Mutating an antibody against the inhibitor domain of Pen ch 18

The starting design is an antibody Fv set against the inhibitor I9 domain of Pen ch 18.0101, a subtilisin-like serine protease from Penicillium rubens. However plausible they look, all the structures and binding effects here are computed, not measured.

Target: SYIVVFKKHVDPSSASAHQSWLQEVHTAHTGRMELKKRSLFGFDFEAFMGLKHTFHIAGSLLGYAGHFHEDVIEQIRRHPDVDYIEKDSEVRTM

Starting design: VH: QVQLVQSGAEVKKPGASVKVSCKASGYNFTDGEMNWVRQATGQGLEWMGWISPKSGITGYAQKFQGRVTMTRNTSISTAYMELSSLRSEDTAVYYCARVLEDDNGEAHVYWGQGTTVTVSS VL: QSVLTQPPSVSAAPGQKVTISCSGSSSNIGDLLVSWYQQLPGTAPKLLIYDDNQRPSGIPDRFSGSKSGTSATLGITGLQTGDEADYYCGTQDYSGGVRFVFGGGTKLTVL

Predicted complex (target, then binder):
Amino acid sequence: SYIVVFKKHVDPSSASAHQSWLQEVHTAHTGRMELKKRSLFGFDFEAFMGLKHTFHIAGSLLGYAGHFHEDVIEQIRRHPDVDYIEKDSEVRTM
Amino acid sequence: QVQLVQSGAEVKKPGASVKVSCKASGYNFTDGEMNWVRQATGQGLEWMGWISPKSGITGYAQKFQGRVTMTRNTSISTAYMELSSLRSEDTAVYYCARVLEDDNGEAHVYWGQGTTVTVSS
Amino acid sequence: QSVLTQPPSVSAAPGQKVTISCSGSSSNIGDLLVSWYQQLPGTAPKLLIYDDNQRPSGIPDRFSGSKSGTSATLGITGLQTGDEADYYCGTQDYSGGVRFVFGGGTKLTVL
């Protein structure tokens, strides 16, 4: 698992664009197998993404944690909104 | 009992924006995504996007990218859909909808009553 | 233009059977699960079939779903006048990120 932290002052529209981009990258790499478990709109979406947690202050998304393929994590690492990534041996439910 | 209650009908001019609300009750609001679906008179269903109430993460249909914003306020169990730069083709009934799984693992789809948005000059 | 193609209309007499097709692609029906919805006049849609072939409680077994390749089929036997409605298929699609799509809809007339 990995913890991904945004740079300070990433605004909501930039965070939204990042999440849309992440959905595309994840789906292209590994996410199709998770989608096979879903026929309904919005059902079990966090499971599809491998997202374990998201981190917020005052409604602003600060980062997220989840299971990502190494090739996906390398793309995340290069993304301009990302401050840093930490490897986490266990992602806990909050 | 699960209920989704939407805000009332709106009449707008082209170029304006509209914000439709959907207040949820009878379940834990953060359980699962809220979806928005619209339907013009005599036309088919059109999925617009979803929002996770827990994370605020959204996914939009490509057709609405750049014009739609979905948000939520978890303290009042309410989801919102805002559509900007309205055109006459946006005249439709807008629904919020969500999927919930019951104790037996069966999926149920719940729909709001619909909000009519009319865009006319 | 809908990603999922359905016939615009179908019709049959009471007591007969009808099928409604839904043609998609490898990024949706070919790899993913399909759901079906019934919309009676003046009402919100109602789930008929999910996960290709599962019926929710309260849906009679004369409604069935199946899938082959990139096409899905809703089957309705023992047609009743109350079955007259619009029917939609729906599925996830991953060709441009994670999205959902409905078919264009099929109007069923019971004559």

Binder residues carry H: or L: for the heavy or light chain, and target residues have no prefix. Numbering is sequential along each chain and follows no antibody scheme.

A target loop puts L40 and F41 between the two antibody chains, among nonpolar side chains such as H:V109, H:W111, L:F100 and L:F102. On one side, CDR-L1 lies along L35 to S39. On the other, CDR-H2 meets F45, E46 and the helix bearing Q19 and Q23. This design is the first running best.

1. Does combining H:E33D, H:I57N, L:Q92Y and L:V98I reduce affinity for the target? Yes, predicted affinity falls. The original residues touch G42, F45, Q19, L35 and F48, and form hydrogen bonds to the backbone of F45 and L40. The mutant cannot be placed reliably on the target, so we cannot tell which contacts suffer. The starting design stays.

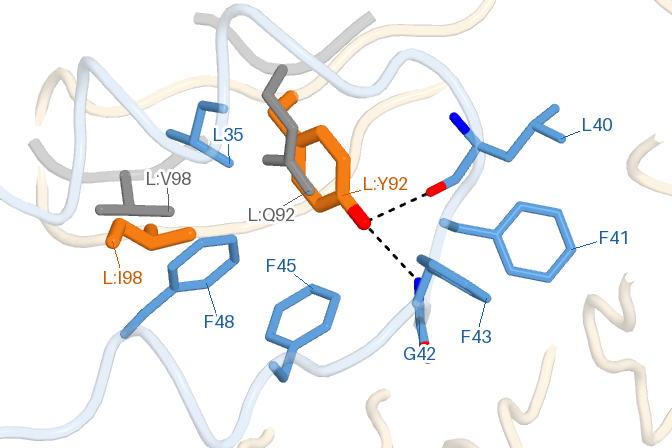
L:Q92Y and L:V98I are shown near target L35, L40, F41 and F48, with old side chains in gray, new ones in orange and target residues in blue. Only one of the repeated predictions is pictured each time, with dashes for its possible hydrogen bonds; some don't hold up in repeat predictions, and the text doesn't count them.

2. Are H:I57F and L:F100Y together likely to make the binder stickier? No, it is predicted to be less sticky. H:I57 originally rests against Q19, and L:F100 against L40 and F41. A hydroxyl could be costly in that nonpolar pocket, but with an uncertain binding geometry and two mutations at once, neither can be blamed. The pair is dropped.

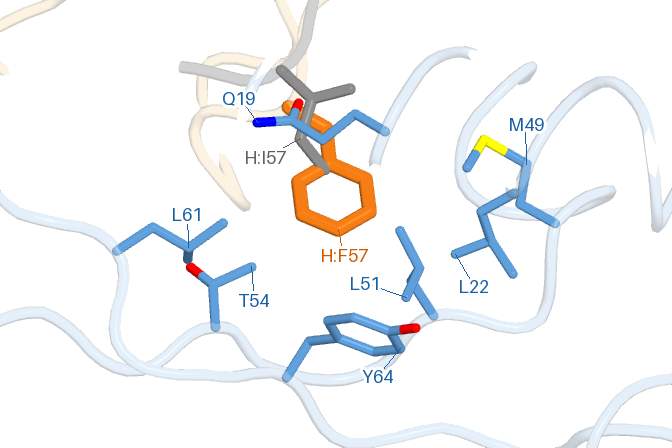
H:I57F is shown with target Q19, L22, L51, T54 and Y64.

3. Does the mutant with H:E33T, H:I57R, L:Q92F and L:F100Y outperform the running best? No, it underperforms in the prediction. It alters the partners of F45, Q19, L40 and F41 together, and no dependable structure emerges. The hydroxyl at L:100 is again a suspect, though only one of several. We keep the starting design.

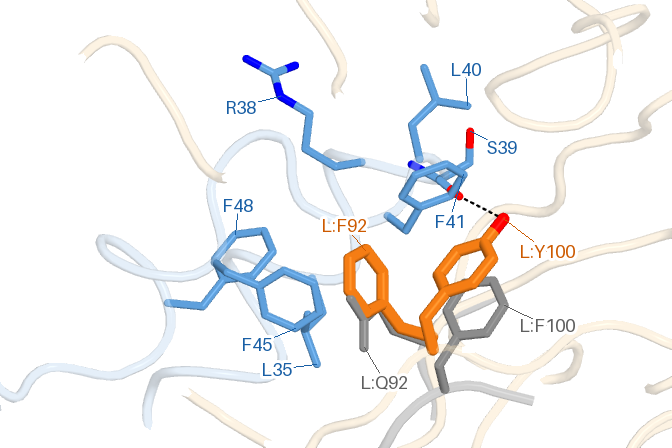
L:Q92F and L:F100Y are shown with target L35, S39, L40 and F41.

4. Where does the combination of H:E33N, H:A107Y, L:Q92F and L:V98L belong: stronger binder, weaker binder or no change? It is a stronger binder, as modelled. H:N33 removes a negative charge that sat near E46, and trades a hydrogen bond to the backbone of F45 for bonds to the backbone of F41 and F43. L:F92 gives up the glutamine's bond to L40 but nestles among L35, L40, F41 and F43. L:L98 adds F43 to its neighbours, and H:Y107 leans on L40, which alanine hardly reached. Elsewhere, H:K54 gains a salt bridge to D44, while H:V99 and H:E101 lose F43. Less repulsion and fuller burial of the loop probably help, although the credit belongs to the set. This mutant becomes the running best.

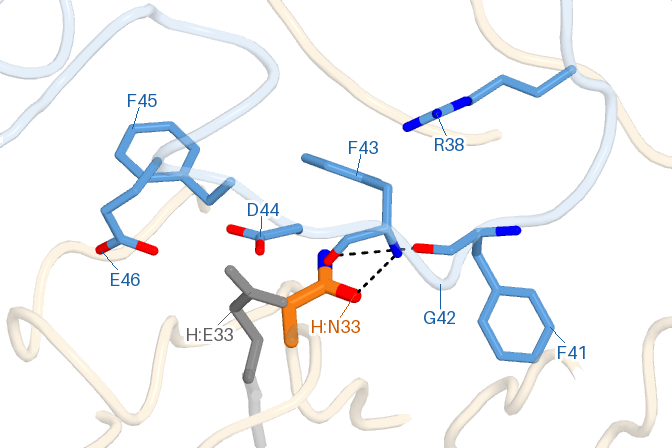
H:E33N is shown with target F41, G42, F43, F45 and E46.

5. Might a mutant with H:W50S, H:S52N, L:L98I and L:F100K bind more poorly? Yes, much poorer binding is expected. Its position on the target is unresolved, so consider what it replaces: a tryptophan against Q23 and F45, a serine bonded to E46, a leucine among L35, F43 and F48, and a phenylalanine against F41. Removing a large ring and putting a charge beside F41 are both plausible costs. None of these mutations is kept.

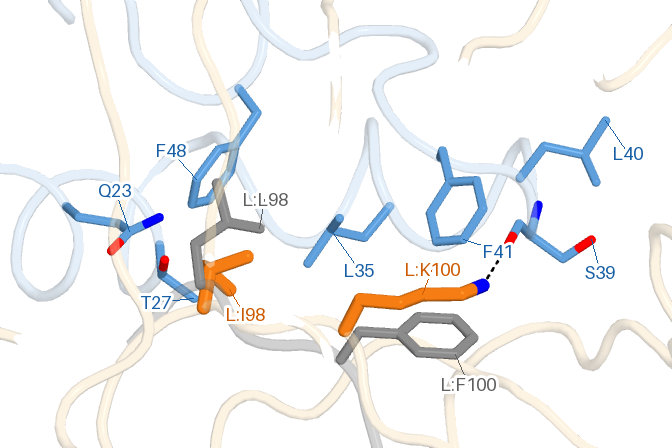
L:L98I and L:F100K are shown with target L35, L40, F41 and F48.

6. Does H:I57N alone reduce affinity? Yes, computed affinity drops sharply. In the running best, the isoleucine lies against Q19 and F45. Asparagine is similar in size but polar, so this site seems to want a nonpolar surface, though there is no trustworthy structure of the mutant to confirm it. The running best is unchanged.

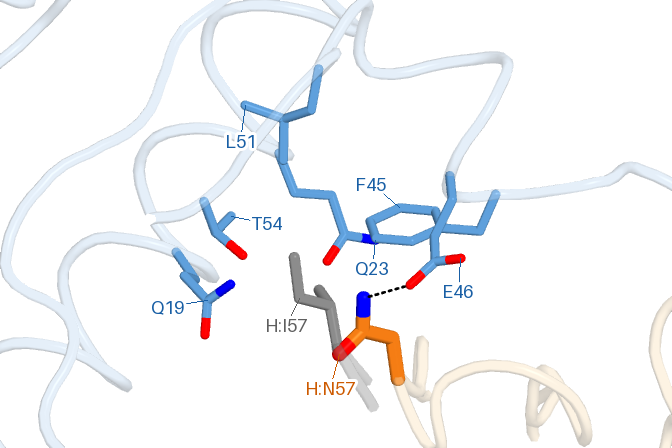
H:I57N is shown with target Q19, Q23, F45 and L51.

7. Is pairing H:T58E with L:F92I likely to make the binder stickier? No, the prediction is for a less sticky binder. H:T58 bonds to Q23 through its backbone, whereas the glutamate only grazes S16. L:I92 keeps L35 and F43 and picks up S39, but loses L40 and F41. The bonds from H:N33 and H:N35 to the F41 backbone also go. A looser hold on the loop may be the cause, but the two mutations cannot be separated, and both are dropped.

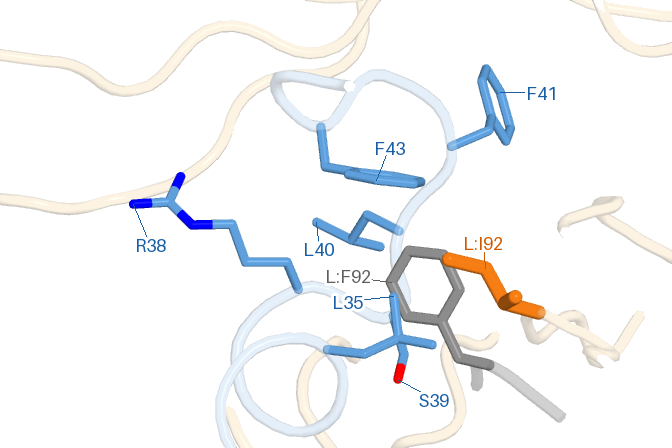
L:F92I is shown with target L35, S39, L40, F41 and F43.

8. Does the L:F92Y mutant outperform the running best? No, it is predicted to bind less well. The ring still meets L35, L40 and F41, and the new hydroxyl bonds to the backbone of L40 and G42. However, its contact with F43 is lost, and H:N33 shifts its bonds from F41 and F43 to G42. New hydrogen bonds apparently need not pay when they rearrange existing ones. Phenylalanine stays.

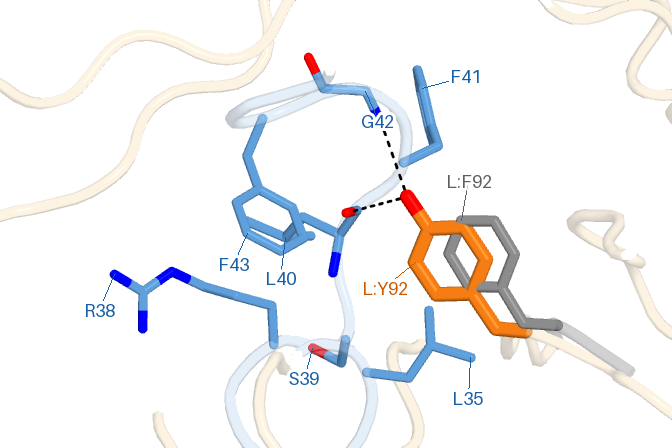
L:F92Y is shown with target L35, L40, F41, G42 and F43.

9. Is H:K54N a case of stronger binding, weaker binding or no change? Weaker binding, by the prediction. The lysine forms a salt bridge with D44 and lies against E46, while the shorter, neutral asparagine merely brushes E46. H:N33 also loses its bonds to F43. A long, positive side chain seems to suit this acidic patch, and the lysine is retained.

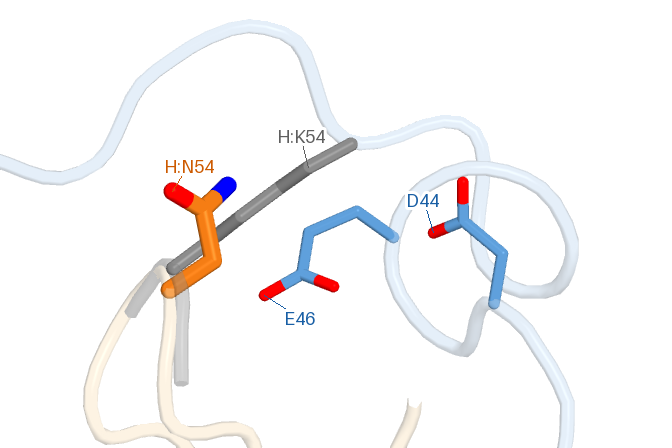
H:K54N is shown with target D44 and E46.

10. Might H:W50Q, H:I57S, H:V99A and L:L98S together give poorer binding? Yes, far poorer binding is expected. Each mutation shrinks a hydrophobic side chain, and between them the originals cover L35, L40, F41, F43, F45 and F48. The mutant has no well-defined placement, but the loss of so much nonpolar surface is a reasonable explanation. The running best stands.

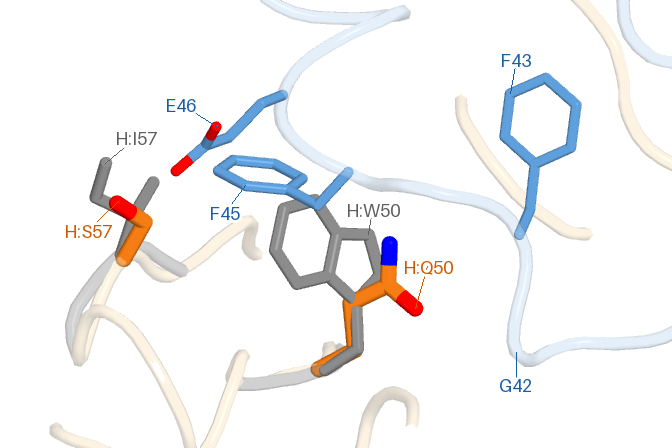
H:I57S and H:W50Q are shown with target G42, F43, F45 and E46, with the old binder laid onto the new pose.

11. Does L:F92L reduce affinity? Yes, predicted affinity falls a long way. Leucine is hydrophobic too, but it may not fill the space among L35, L40, F41 and F43 as a flat aromatic ring does. That remains an inference, because the modelled complex is too uncertain to show the new contacts. We keep L:F92.

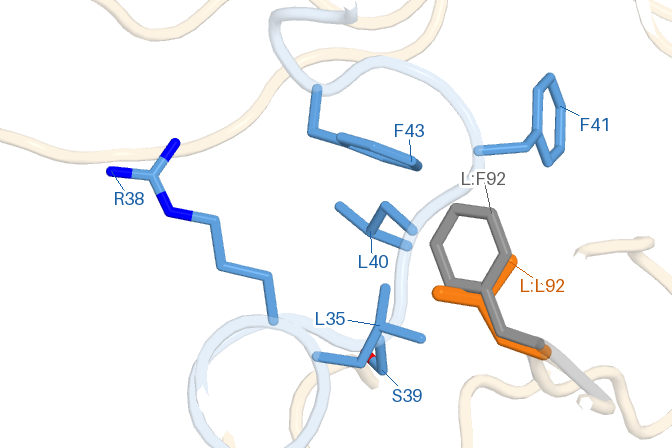
L:F92L is shown with target L35, L40, F41 and F43.

12. Are H:N35L, H:V99N, H:V109Q and L:L33W likely to make the binder stickier? No, it is computed to be much less sticky. Leucine cannot make the bond from H:N35 to the F41 backbone, the valines beside L40 and F41 become polar, and a bulky ring replaces the leucine lying along K36 to S39. Any of these could hurt, and there is no reliable structure to decide among them. All are discarded.

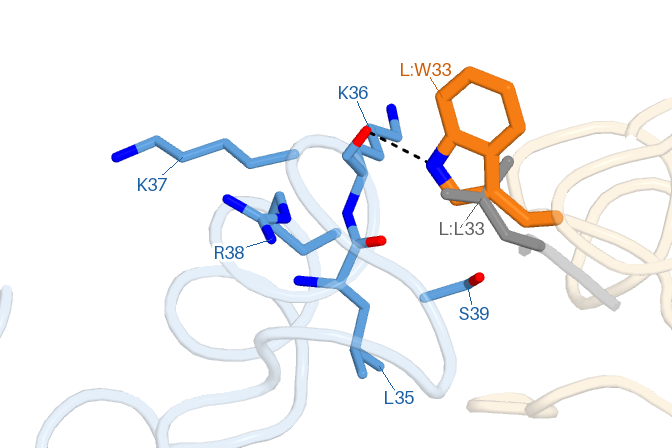
L:L33W is shown with target L35, K36, K37, R38 and S39.

13. Does the mutant with H:I57F and L:Y94I outperform the running best? Yes, by a wide predicted margin. H:F57 keeps Q19 and F45 and extends to L22, L51, T54, L61 and Y64, a largely hydrophobic patch. Nearby, H:W50 gains a hydrogen bond to Q23, and the H:T58 backbone gains one to Q19. There are losses too: L:I94 barely reaches R32, to which the tyrosine was bonded, and H:K54 loses its salt bridge. The contacts point to the new ring, though it is not tested alone. Recall that H:I57F fared worse in mutant 2, with another partner mutation and another background, so context seems to matter. Both mutations enter the running best.

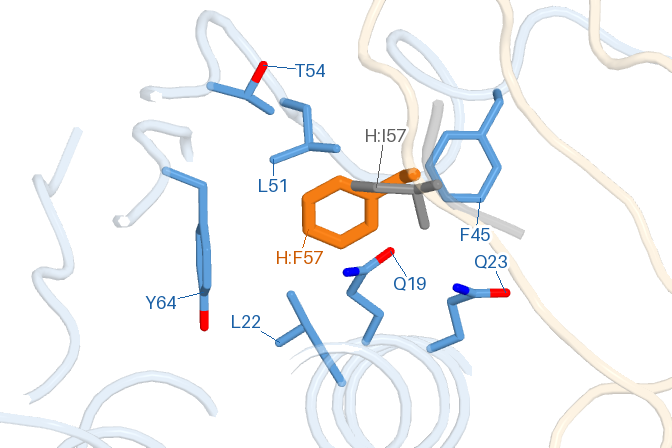
H:I57F is shown with target Q19, L22, F45, L51, T54 and Y64.

14. Which describes the H:T58Y mutant: stronger binder, weaker binder or no change? A much weaker binder, as computed. Threonine bonds to Q19 through both side chain and backbone, and to Q23 through its backbone. Tyrosine keeps the Q23 bond and adds one to S16, but only rests against Q19. H:W50 loses its bond to Q23, and H:N33 loses bonds to F41 and F43. Although the H:K54 salt bridge returns, the larger residue appears to unsettle the wider network. Threonine stays.

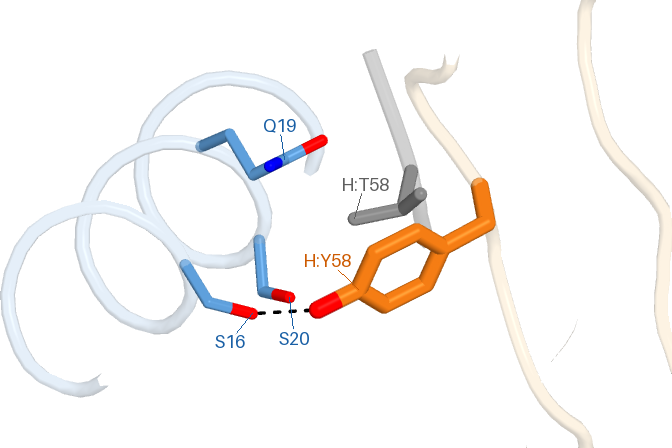
H:T58Y is shown with target S16, Q19 and S20.

15. Might the H:Y107D mutant bind more poorly? No, it is expected to bind slightly better. Aspartate touches L40, as tyrosine did, so the local contacts do not explain the gain. The additions lie elsewhere: H:Y60 meets S16 and bonds to S20 through its backbone, and H:Q65 meets A17, perhaps reflecting a small shift in how the antibody sits. The mutation is carried forward.

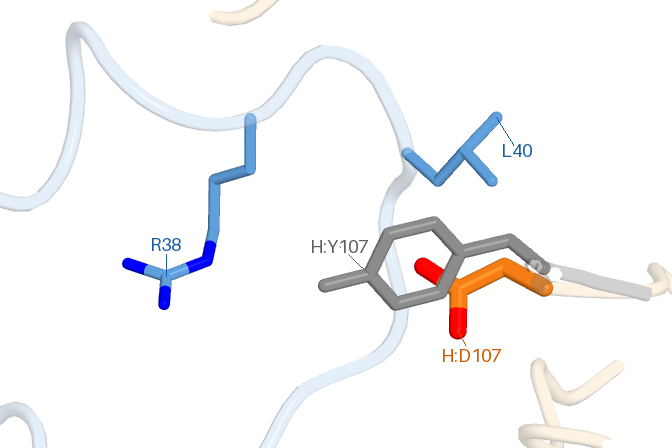
H:Y107D is shown with target R38 and L40.

Mutant 15 is the best design overall, predicted to bind far better than the start. Relative to the starting design, it carries H:E33N, H:I57F, H:A107D, L:Q92F, L:Y94I and L:V98L.

Final design: VH: QVQLVQSGAEVKKPGASVKVSCKASGYNFTDGNMNWVRQATGQGLEWMGWISPKSGFTGYAQKFQGRVTMTRNTSISTAYMELSSLRSEDTAVYYCARVLEDDNGEDHVYWGQGTTVTVSS VL: QSVLTQPPSVSAAPGQKVTISCSGSSSNIGDLLVSWYQQLPGTAPKLLIYDDNQRPSGIPDRFSGSKSGTSATLGITGLQTGDEADYYCGTFDISGGLRFVFGGGTKLTVL

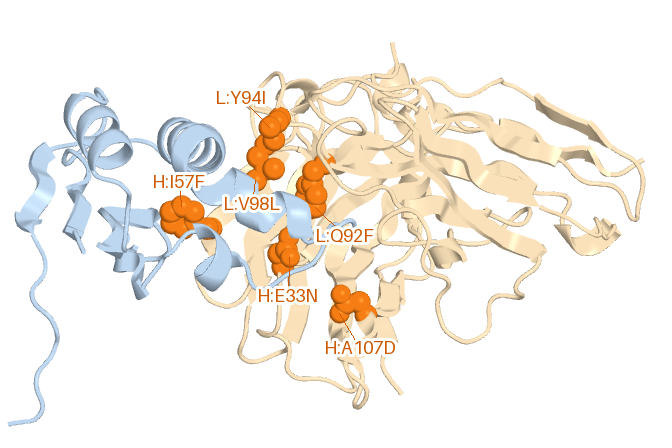
The whole final complex is shown with the target in pale blue, the binder in pale orange and the side chains that differ from the start as orange spheres.

So what does this target want from a binder? The predictions favor a nonpolar pocket around L40 and F41, lined by H:V99, H:V109, L:F100 and L:F92, with L:L98 covering L35 and F48 nearby. At L:92 they prefer phenylalanine to either tyrosine or leucine. They also favor a hydrophobic residue at H:57, where the best design's phenylalanine reaches L22, F45, L51 and Y64.

Around these anchors, the favored designs use small polar side chains: asparagines at H:33 and H:35 for the loop's backbone, serines at H:52 and H:55 for E46, and threonine at H:58 for Q19. Lysine is preferred to asparagine at H:54, beside the acidic patch, while H:107 needs no ring. The predictions argue against asparagine at H:57 and tyrosine at H:58 and, on the evidence of combined mutations, against shrinking the hydrophobic side chains around the loop or making them polar or charged.